The target is a RelE/ParE family toxin of a type II toxin-antitoxin system from Acidimicrobiales: MPTRSVRLRERAAADIDRAVDFYLAEADTEVALRFVDAVARAVGQISRSPQSGSLQFSYELEIPGLRVRPLARFPYLVFYVVVDDVVDVWRILHTRRDIPSAIGDQIGT

The starting design is an 80-residue minibinder: QRRREQNRRIRRQVYRWFEKILKHVKRKKRRNGDDDDDEPEPLLEQIISGFVRLFRAFPGEDPDEVEELYREFRRLFRAV

Predicted complex (target, then binder):
């Protein structure tokens, strides 16, 4: 199975950074590490099977090809698109976020 | 050239998250007054393994870089 190159946008990296800070402050090191591991597993799965992510937000947000994949055991969603065999990870957002607003800033600005 | 630049950015981000978690671990150990961890604990090995896996999730790195990552993470542990 071919693996795709993965690009992590600065906002996606900042999303991970904020989540790590949150879990270190509100839980413990083991929870923060499990979050990091969940991200690693999700990115790996996307890299191997980029078309397996859901298009459920693509129509609603009018962004063709926007896919989403949840993190295992964490309430976060990985938003990405595939362009020229590169997986472009846009955001990693908590499921309770205002998704349209958070993604809109990525596009319109 | 741009692929190398993206890999450098990803590497810096992974190291930043690793350092954050290590500082938290070491802060907790100092509060417990424990000074007997001259070698990696099982938790440290779990942390290093998780971050190597995270870095490897971004395809395009060569195998020598993975061994370097292990050495770099251990070095960072001692420095923090």
């Amino acid at each position: 199975m071919p693996t795709r190159s993965v690009r992590l946008r600065e906002r996606a990296a900042a999303d991970i950074d904020r989540a790590v800070d949150f879990y270190l402050a509100e839980a413990d090191t083991e929870v923060a590490l499990r979050f990091v591991d969940a991200v690693a597993r999700a990115v790996g799965q996307i890299s191997r099977s980029p078309q397996s992510g859901s298009l459920q937000f693509s129509y609603e947000l009018e962004i063709p090809g926007l896919r989403v994949r949840p993190l295992a055991r964490f309430p976060y969603l990985v938003f990405y698109v595939v362009v020229d065999d590169v997986v472009d990870v846009w955001r990693i957002l908590h499921t309770r976020r205002d998704i349209p607003s958070a993604i809109g800033d990525q596009i319109g600005t | 050239q741009r692929r190398r630049e993206q890999n450098r950015r990803i590497r810096r981000q992974v190291y930043r998250w690793f350092e954050k978690i290590l500082k938290h671990v070491k802060r907790k150990k100092r509060r417990n007054g424990d000074d007997d961890d001259d070698e990696p604990e099982p938790l440290l090995e779990q942390i290093i393994s998780g971050f190597v896996r995270l870095f490897r999730a971004f395809p395009g790195e060569d195998p020598d870089e993975v061994e370097e990552l292990y050495r770099e993470f251990r070095r960072l542990f001692r420095a923090v």

The site covers a largely nonpolar helical face of the target, including Ile16, Val20, Leu24, Leu33, Val36, Ala40 and Val43, flanked by acidic Asp17, Asp21 and Asp37. Beside it runs a strand containing Val6, Arg7 and Leu8. The binder approaches with its first two helices and the loop after them. All structures and binding effects here come from computation, not experiment.

Problem: Binder Arg16 forms a salt bridge with target Asp17, Leu54 in the second helix rests on target Val36 and Ala40, and loop residue Phe58 meets target Val6, Leu8 and Val43. Following Arg16Lys/Leu54Arg/Phe58His, how does the binder compare with the starting design?

Solution: It is predicted to bind worse, and no reliable pose emerges. Polar side chains probably suit these nonpolar patches poorly, though no single replacement can be blamed.

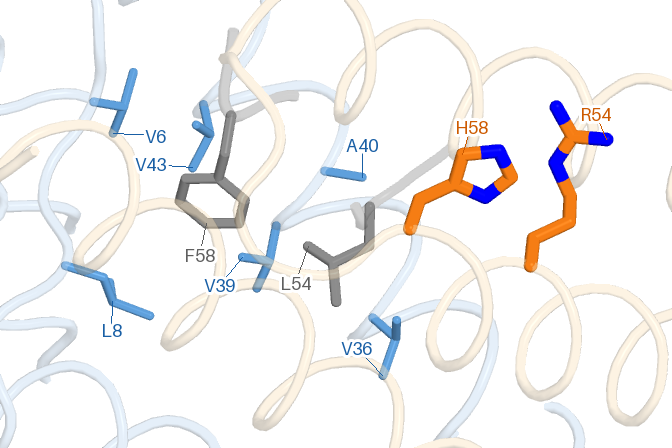
Phe58His and Leu54Arg overlaid on the earlier pose near target Val6, Val36, Ala40 and Val43, with old side chains gray, new ones orange and target residues blue. In every panel, a dashed line is a polar contact in that particular model; the discussion ignores those that don't recur across predictions.

Problem: In the first helix, binder Trp17 lies against target Ala13, Ile16 and Asp17, and His24 against target Leu24. Binder Leu54 covers target Val36 and Ala40. Is Trp17Lys/His24Thr/Leu54Glu bad news for binding?

Solution: Yes, predicted binding suffers greatly, and the binder cannot be placed with confidence. Trading two hydrophobic side chains for charges is a plausible cause.

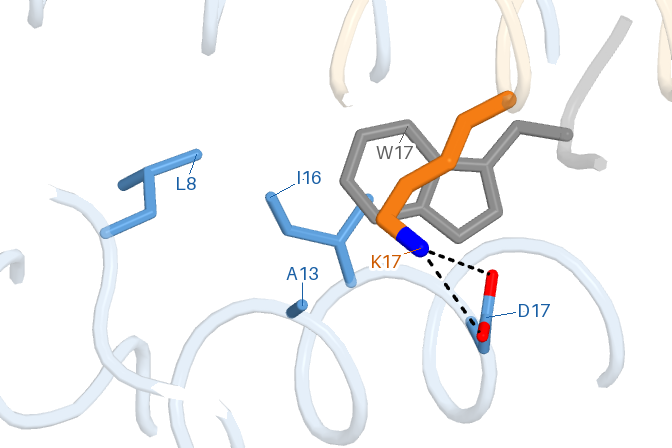
Trp17Lys beside target Ala13, Ile16 and Asp17.

Problem: Binder Arg3, early in the first helix, has no lasting contact with the target. Does binding rise after Arg3Gln?

Solution: Yes, predicted binding rises, and this variant becomes the best design so far. Gln3 settles against target Val86 and binder Ile10 reaches target Leu8, although binder Gln13 and Pro59 slip off target Ala13 and Val6. A neutral side chain may sit more easily near the target's Arg4 and Arg7.

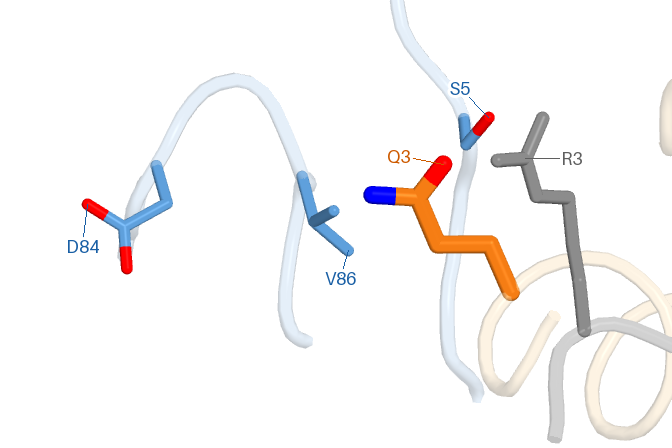
Arg3Gln with target Ser5, Asp84 and Val86.

Problem: Binder Gln3 touches target Val86, Asn7 grazes target Val6, and Lys20 pairs with target Asp17 and Asp21 while leaning on target Leu24. Does Gln3Glu/Asn7His/Lys20Arg weaken or strengthen binding?

Solution: It weakens predicted binding. Glu3 hydrogen-bonds to target Ser5, His7 finds no stable partner, and Arg20 keeps both salt bridges but leaves target Leu24. Binder Phe51 also loses target Leu33, so reduced nonpolar packing may contribute.

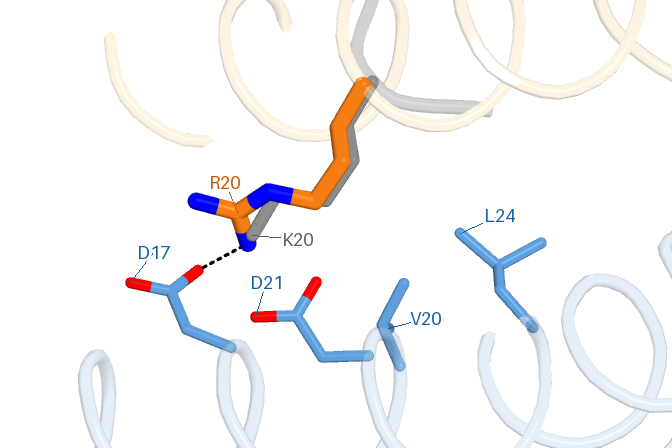
Lys20Arg with target Asp17, Asp21 and Leu24.

Problem: Binder Ile10 sits on target Leu8 and His24 on target Leu24, while Asp64 in the third helix makes no regular contact. What is the consequence of Ile10Val/His24Asn/Asp64Glu for target engagement?

Solution: Engagement is predicted to be much weaker, with no dependable pose. The smaller side chains at 10 and 24 may cover the two target leucines less well.

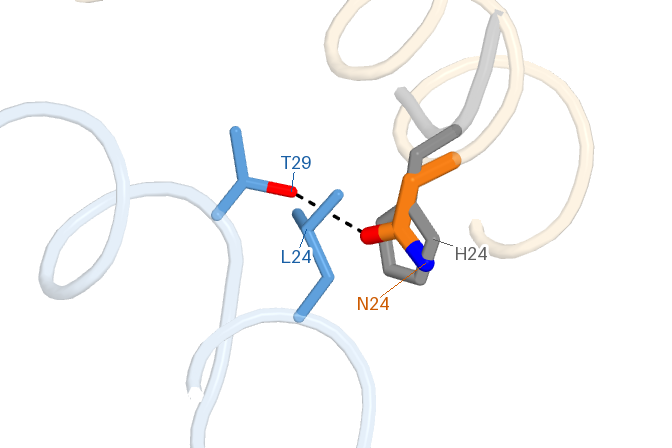
His24Asn near target Leu24 and Thr29.

Problem: Binder Phe58 reaches from its loop to target Val6 and Val43. What does Phe58Pro do to affinity?

Solution: It sharply lowers predicted affinity and leaves the pose uncertain. Proline lacks the reach of a phenyl ring and restricts the backbone, and either could unsettle this loop.

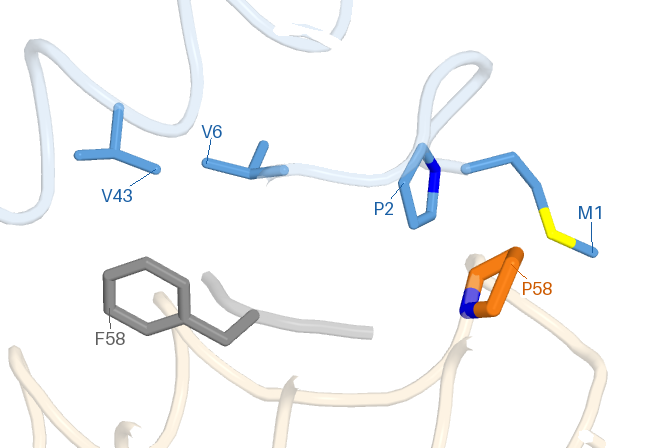
Phe58Pro overlaid on the earlier pose near target Val6 and Val43.

Problem: Binder Lys20 bridges target Asp17 and Asp21 and brushes target Leu24. Following Lys20Arg alone, how does the binder compare with the best design so far?

Solution: It is predicted to bind far worse, without a trustworthy pose. Charge is preserved, so the broad tip of arginine may fit less well than lysine. That is tentative, since arginine formed both salt bridges in the earlier combination.

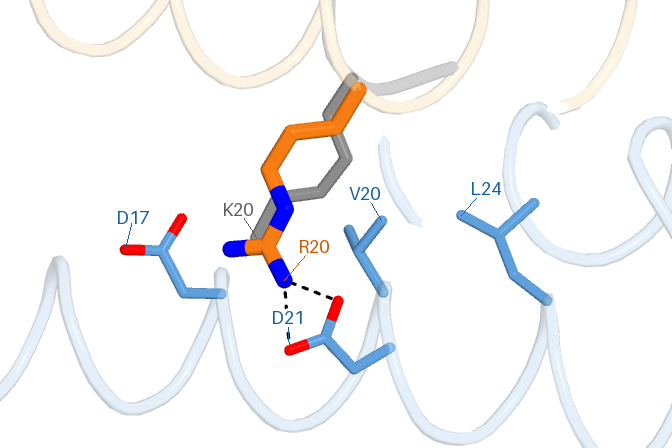
Lys20Arg among target Asp17, Val20, Asp21 and Leu24.

Problem: Binder Gln6 lies along target Arg7, Lys28 has no consistent partner, and Ile47 in the second helix meets target Leu33. Is Gln6His/Lys28Glu/Ile47Val bad news for binding?

Solution: No, predicted binding improves, and all three replacements carry forward. The pose shifts. His6 touches target Arg7 and Arg9 and hydrogen-bonds to the backbone of target Leu8, Glu28 hydrogen-bonds to target Thr29, and Val47 fits against target Leu33, Val36 and Asp37. Binder Leu43, Gln46 and Phe51 also gain contacts, while Trp17 and Lys20 lose some. Better seating of the second helix may help, but the credit belongs to the set.

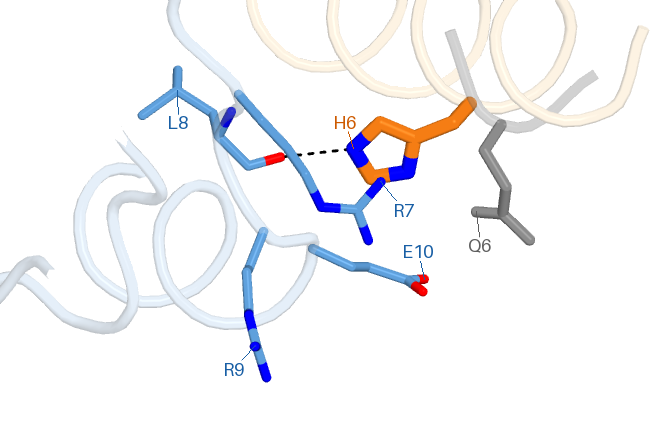
Gln6His beside target Arg7, Leu8 and Arg9, with the old binder overlaid on the new pose.

Problem: Binder Leu43, in the second helix, rests against target Leu33 and Arg34. Does binding rise after Leu43Phe?

Solution: No, predicted binding stays about level, and Leu43 remains. Phe43 adds target Asp37 and binder Leu44 gains target Leu33, but binder Val47 loses target Val36. The position seems to have room for a larger hydrophobic group without profiting from it.

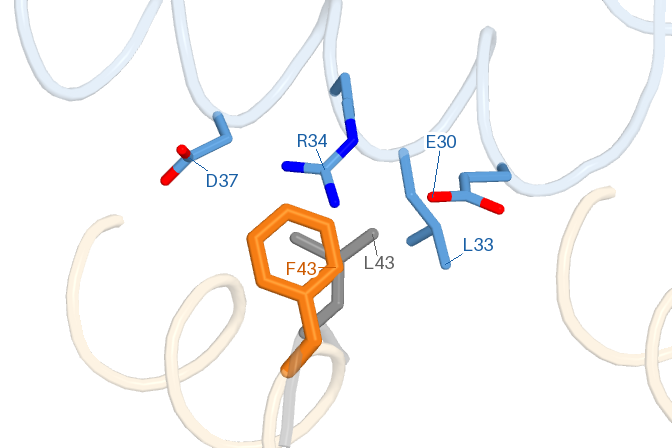
Leu43Phe with target Leu33, Arg34 and Asp37.

Problem: Binder Trp17 covers target Ala13, Ile16 and Asp17, while Glu28 and Gln46 hydrogen-bond to target Thr29 and Asp37, respectively. Does Trp17Tyr/Glu28Ala/Gln46Asp weaken or strengthen binding?

Solution: It greatly weakens predicted binding. Tyr17 misses target Ala13, and both hydrogen bonds disappear. Asp46 also brings a negative charge near target Asp37, so several penalties may add together.

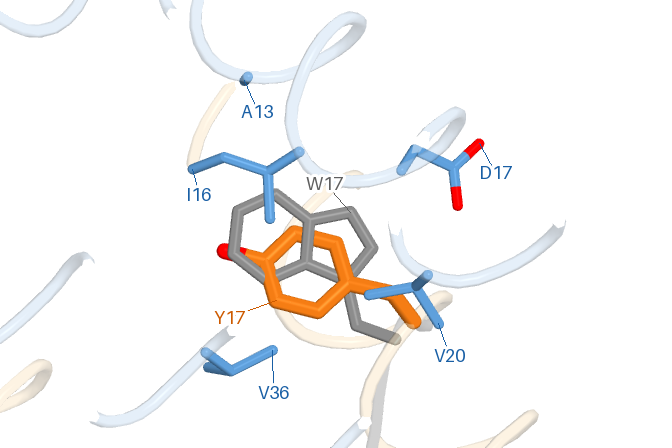
Trp17Tyr near target Ala13, Ile16 and Asp17.

Problem: In the current pose, binder Phe58 only skims target Val6 and Leu8. What is the consequence of Phe58Asp for engagement?

Solution: Much weaker engagement is predicted. Asp58 merely grazes target Ser5, and target Val6 loses both its packing with binder Leu54 and its backbone hydrogen bond with binder Ala57. Even a lightly touching phenylalanine may hold its neighbours in place.

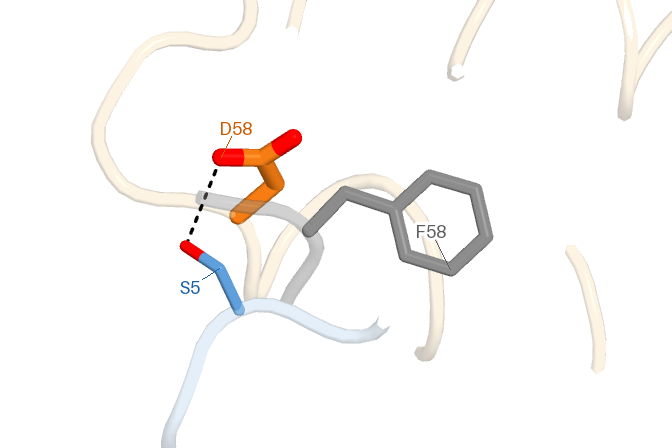
Phe58Asp near target Ser5, with the old binder overlaid on the new pose.

Problem: Binder His24 lies on target Leu24 and Thr29. What does His24Thr do to affinity?

Solution: It lowers predicted affinity. Thr24 keeps both partners, but contacts elsewhere reshuffle: some appear, while binder His6, Trp17 and Gln46 lose target Arg9, Ala13 and Asp37, respectively. The histidine ring may help set how the first helix lies.

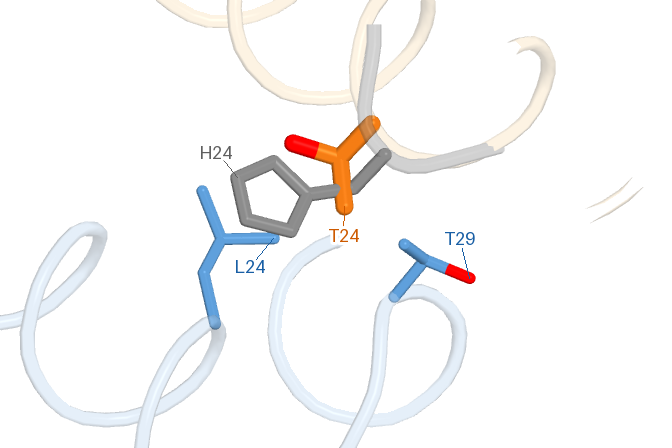
His24Thr against target Leu24 and Thr29.

Problem: Binder Ile21 nestles among target Val20, Leu24, Ala32 and Leu33. Following Ile21Val, how does the binder compare with the best design so far?

Solution: It is predicted to bind worse. Val21 retains only target Leu24, and binder Val47 and Phe51 lose target Val36 and Ala40. Isoleucine's extra carbon appears necessary to fill this hydrophobic hollow.

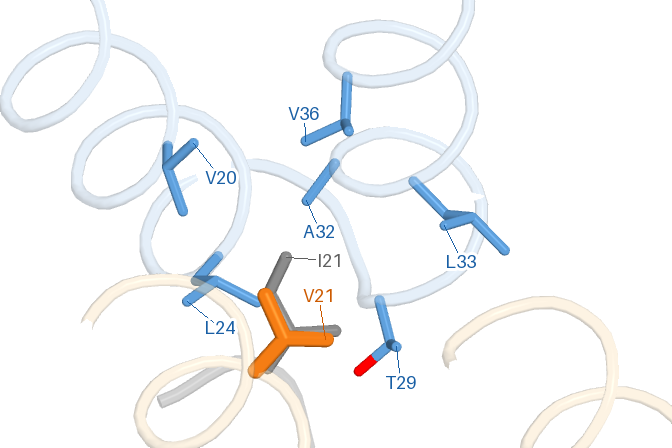
Ile21Val among target Val20, Leu24, Ala32 and Leu33.

Problem: Binder Glu28 leans on target Thr29 and hydrogen-bonds to it. Is Glu28Asn bad news for binding?

Solution: Yes, predicted binding suffers. Asn28 scarcely reaches target Thr29, probably because it is too short to keep the hydrogen bond.

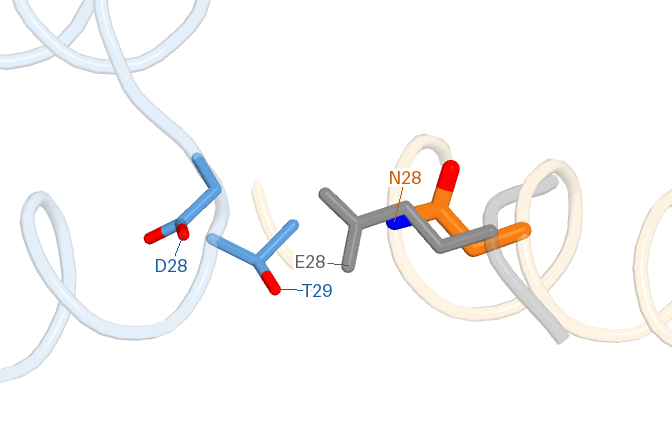
Glu28Asn near target Asp28 and Thr29.

Problem: Binder Glu28 bonds to target Thr29, Leu44 grazes target Leu33, and Phe58 skims target Val6 and Leu8. Does binding rise after Glu28Asp/Leu44Ile/Phe58Tyr?

Solution: No, predicted binding falls. Ile44 presses on target Leu33, and Tyr58 lies along target Val6, Arg7 and Leu8, hydrogen-bonding to the backbone of the last. Asp28, like asparagine, hardly reaches target Thr29, which may be part of the cost.

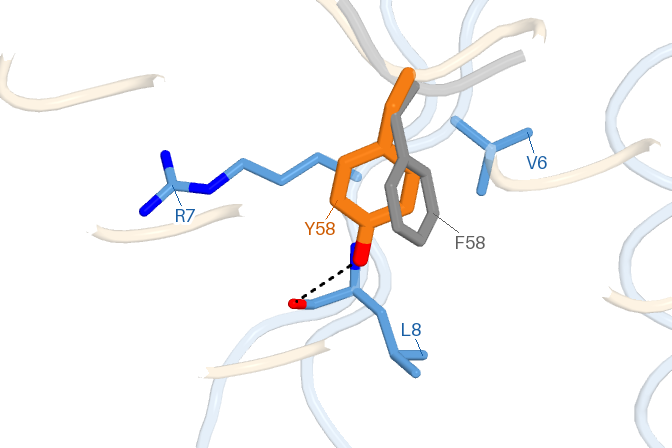
Phe58Tyr along target Val6, Arg7 and Leu8.

Problem: Binder Phe58 still makes only light contact with target Val6 and Leu8. Does Phe58Tyr alone weaken or strengthen binding?

Solution: It strongly weakens predicted binding. Tyr58 again gains packing along the target strand and a hydrogen bond to the Leu8 backbone, so the contacts do not explain the drop. A better-connected side chain need not make a better design.

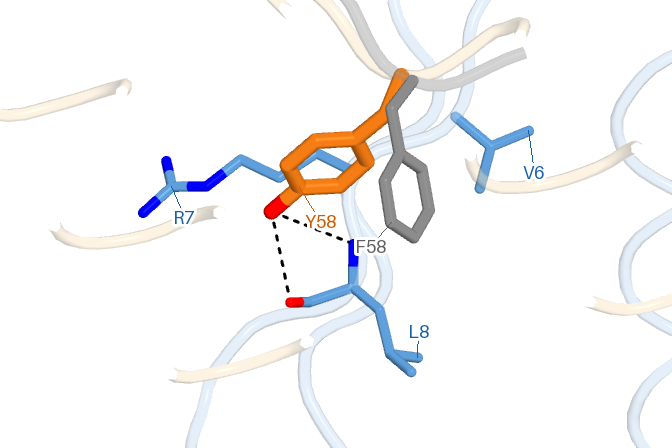
Phe58Tyr as a single replacement beside target Val6, Arg7 and Leu8.

Problem: Binder Asn7, in the first helix, now has no persistent target contact. What is the consequence of Asn7Tyr for engagement?

Solution: Stronger engagement is predicted, and Tyr7 is kept. It hydrogen-bonds to target Ser5, while binder Gln3 bonds to the backbone of target Val6 and binder Phe18 settles on target Leu33 and Val36. Binder His6 gives up target Leu8 and Arg9, and Trp17 leaves target Ala13. Tyrosine's long reach may anchor this end of the helix.

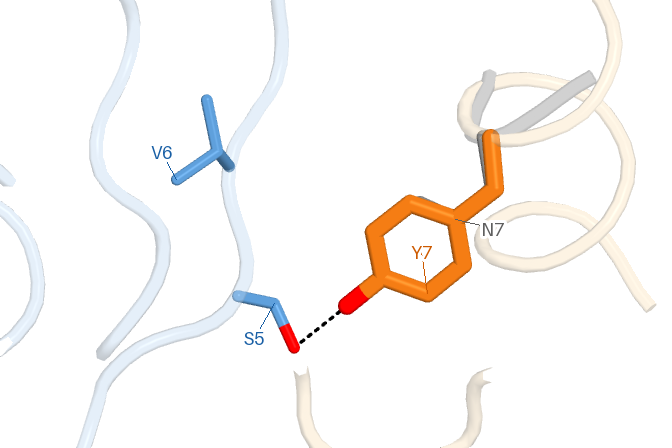
Asn7Tyr near target Ser5 and Val6, with the old binder overlaid on the new pose.

Problem: Binder Arg9 has no settled contact, Leu43 lies against target Glu30, Leu33 and Arg34, and Phe58 touches target Val6. What does Arg9Trp/Leu43Arg/Phe58Pro do to affinity?

Solution: It lowers predicted affinity substantially. Trp9 meets target Leu8, Glu10 and Ala13, and Arg43 trades its packing for a salt bridge with target Glu30. Pro58 loses hold, as do the hydrogen bonds from binder Gln3 and Tyr7. Proline is a likely contributor, having been costly alone.

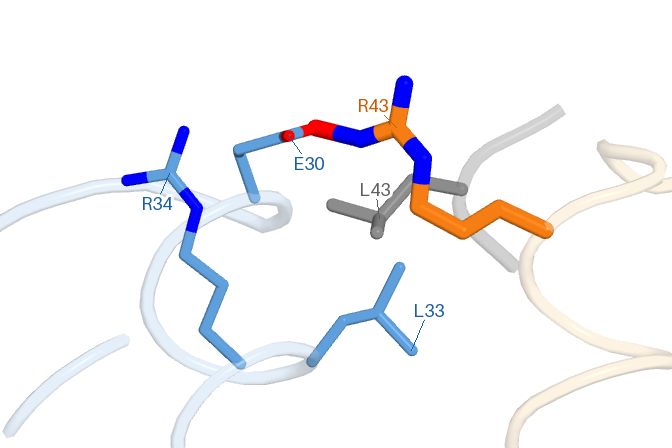
Leu43Arg with target Glu30, Leu33 and Arg34.

The best design overall carries Arg3Gln/Gln6His/Asn7Tyr/Lys28Glu/Ile47Val and is predicted to bind far better than the start, with a confidently modelled interface: QRQREHYRRIRRQVYRWFEKILKHVKREKRRNGDDDDDEPEPLLEQVISGFVRLFRAFPGEDPDEVEELYREFRRLFRAV

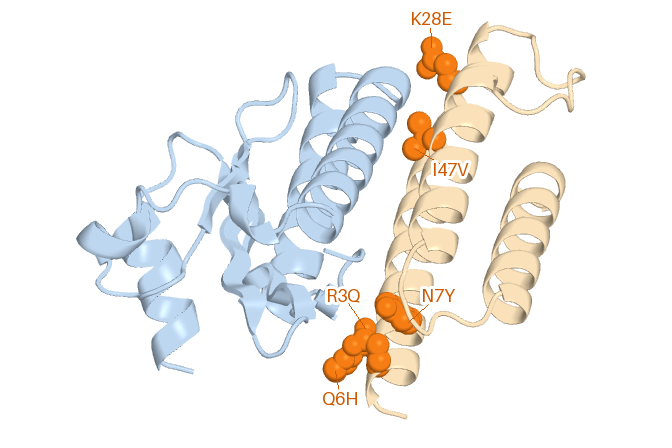
The whole final complex, with the target pale blue, the binder pale orange and side chains that differ from the start as orange spheres.

Against this target, the predictions favor broad hydrophobic coverage of the helical face. Binder Phe18, Ile21, Leu43, Leu44 and Val47 gather around target Leu33, while binder Phe51 and Leu54 continue across target Val36, Ala40 and Val43. Position 21 prefers isoleucine to valine, whereas 43 accepts leucine or phenylalanine. Binder Trp17 and Leu54 seem worth keeping, though they were replaced only in combinations.

Around that core, the predictions favor lysine at binder position 20 for target Asp17 and Asp21, and histidine at 24 for target Leu24. Glutamate at 28 fares better than shorter residues, although its bond to target Thr29 is absent from the final pose. Along the target strand, binder Gln3 and Tyr7 supply hydrogen bonds, His6 and Ile10 add packing, and Phe58 meets target Val6.

The predictions disfavor charges over the nonpolar patches, arginine at binder position 20, smaller side chains at 21 and 24, and proline, aspartate or even tyrosine in place of binder Phe58.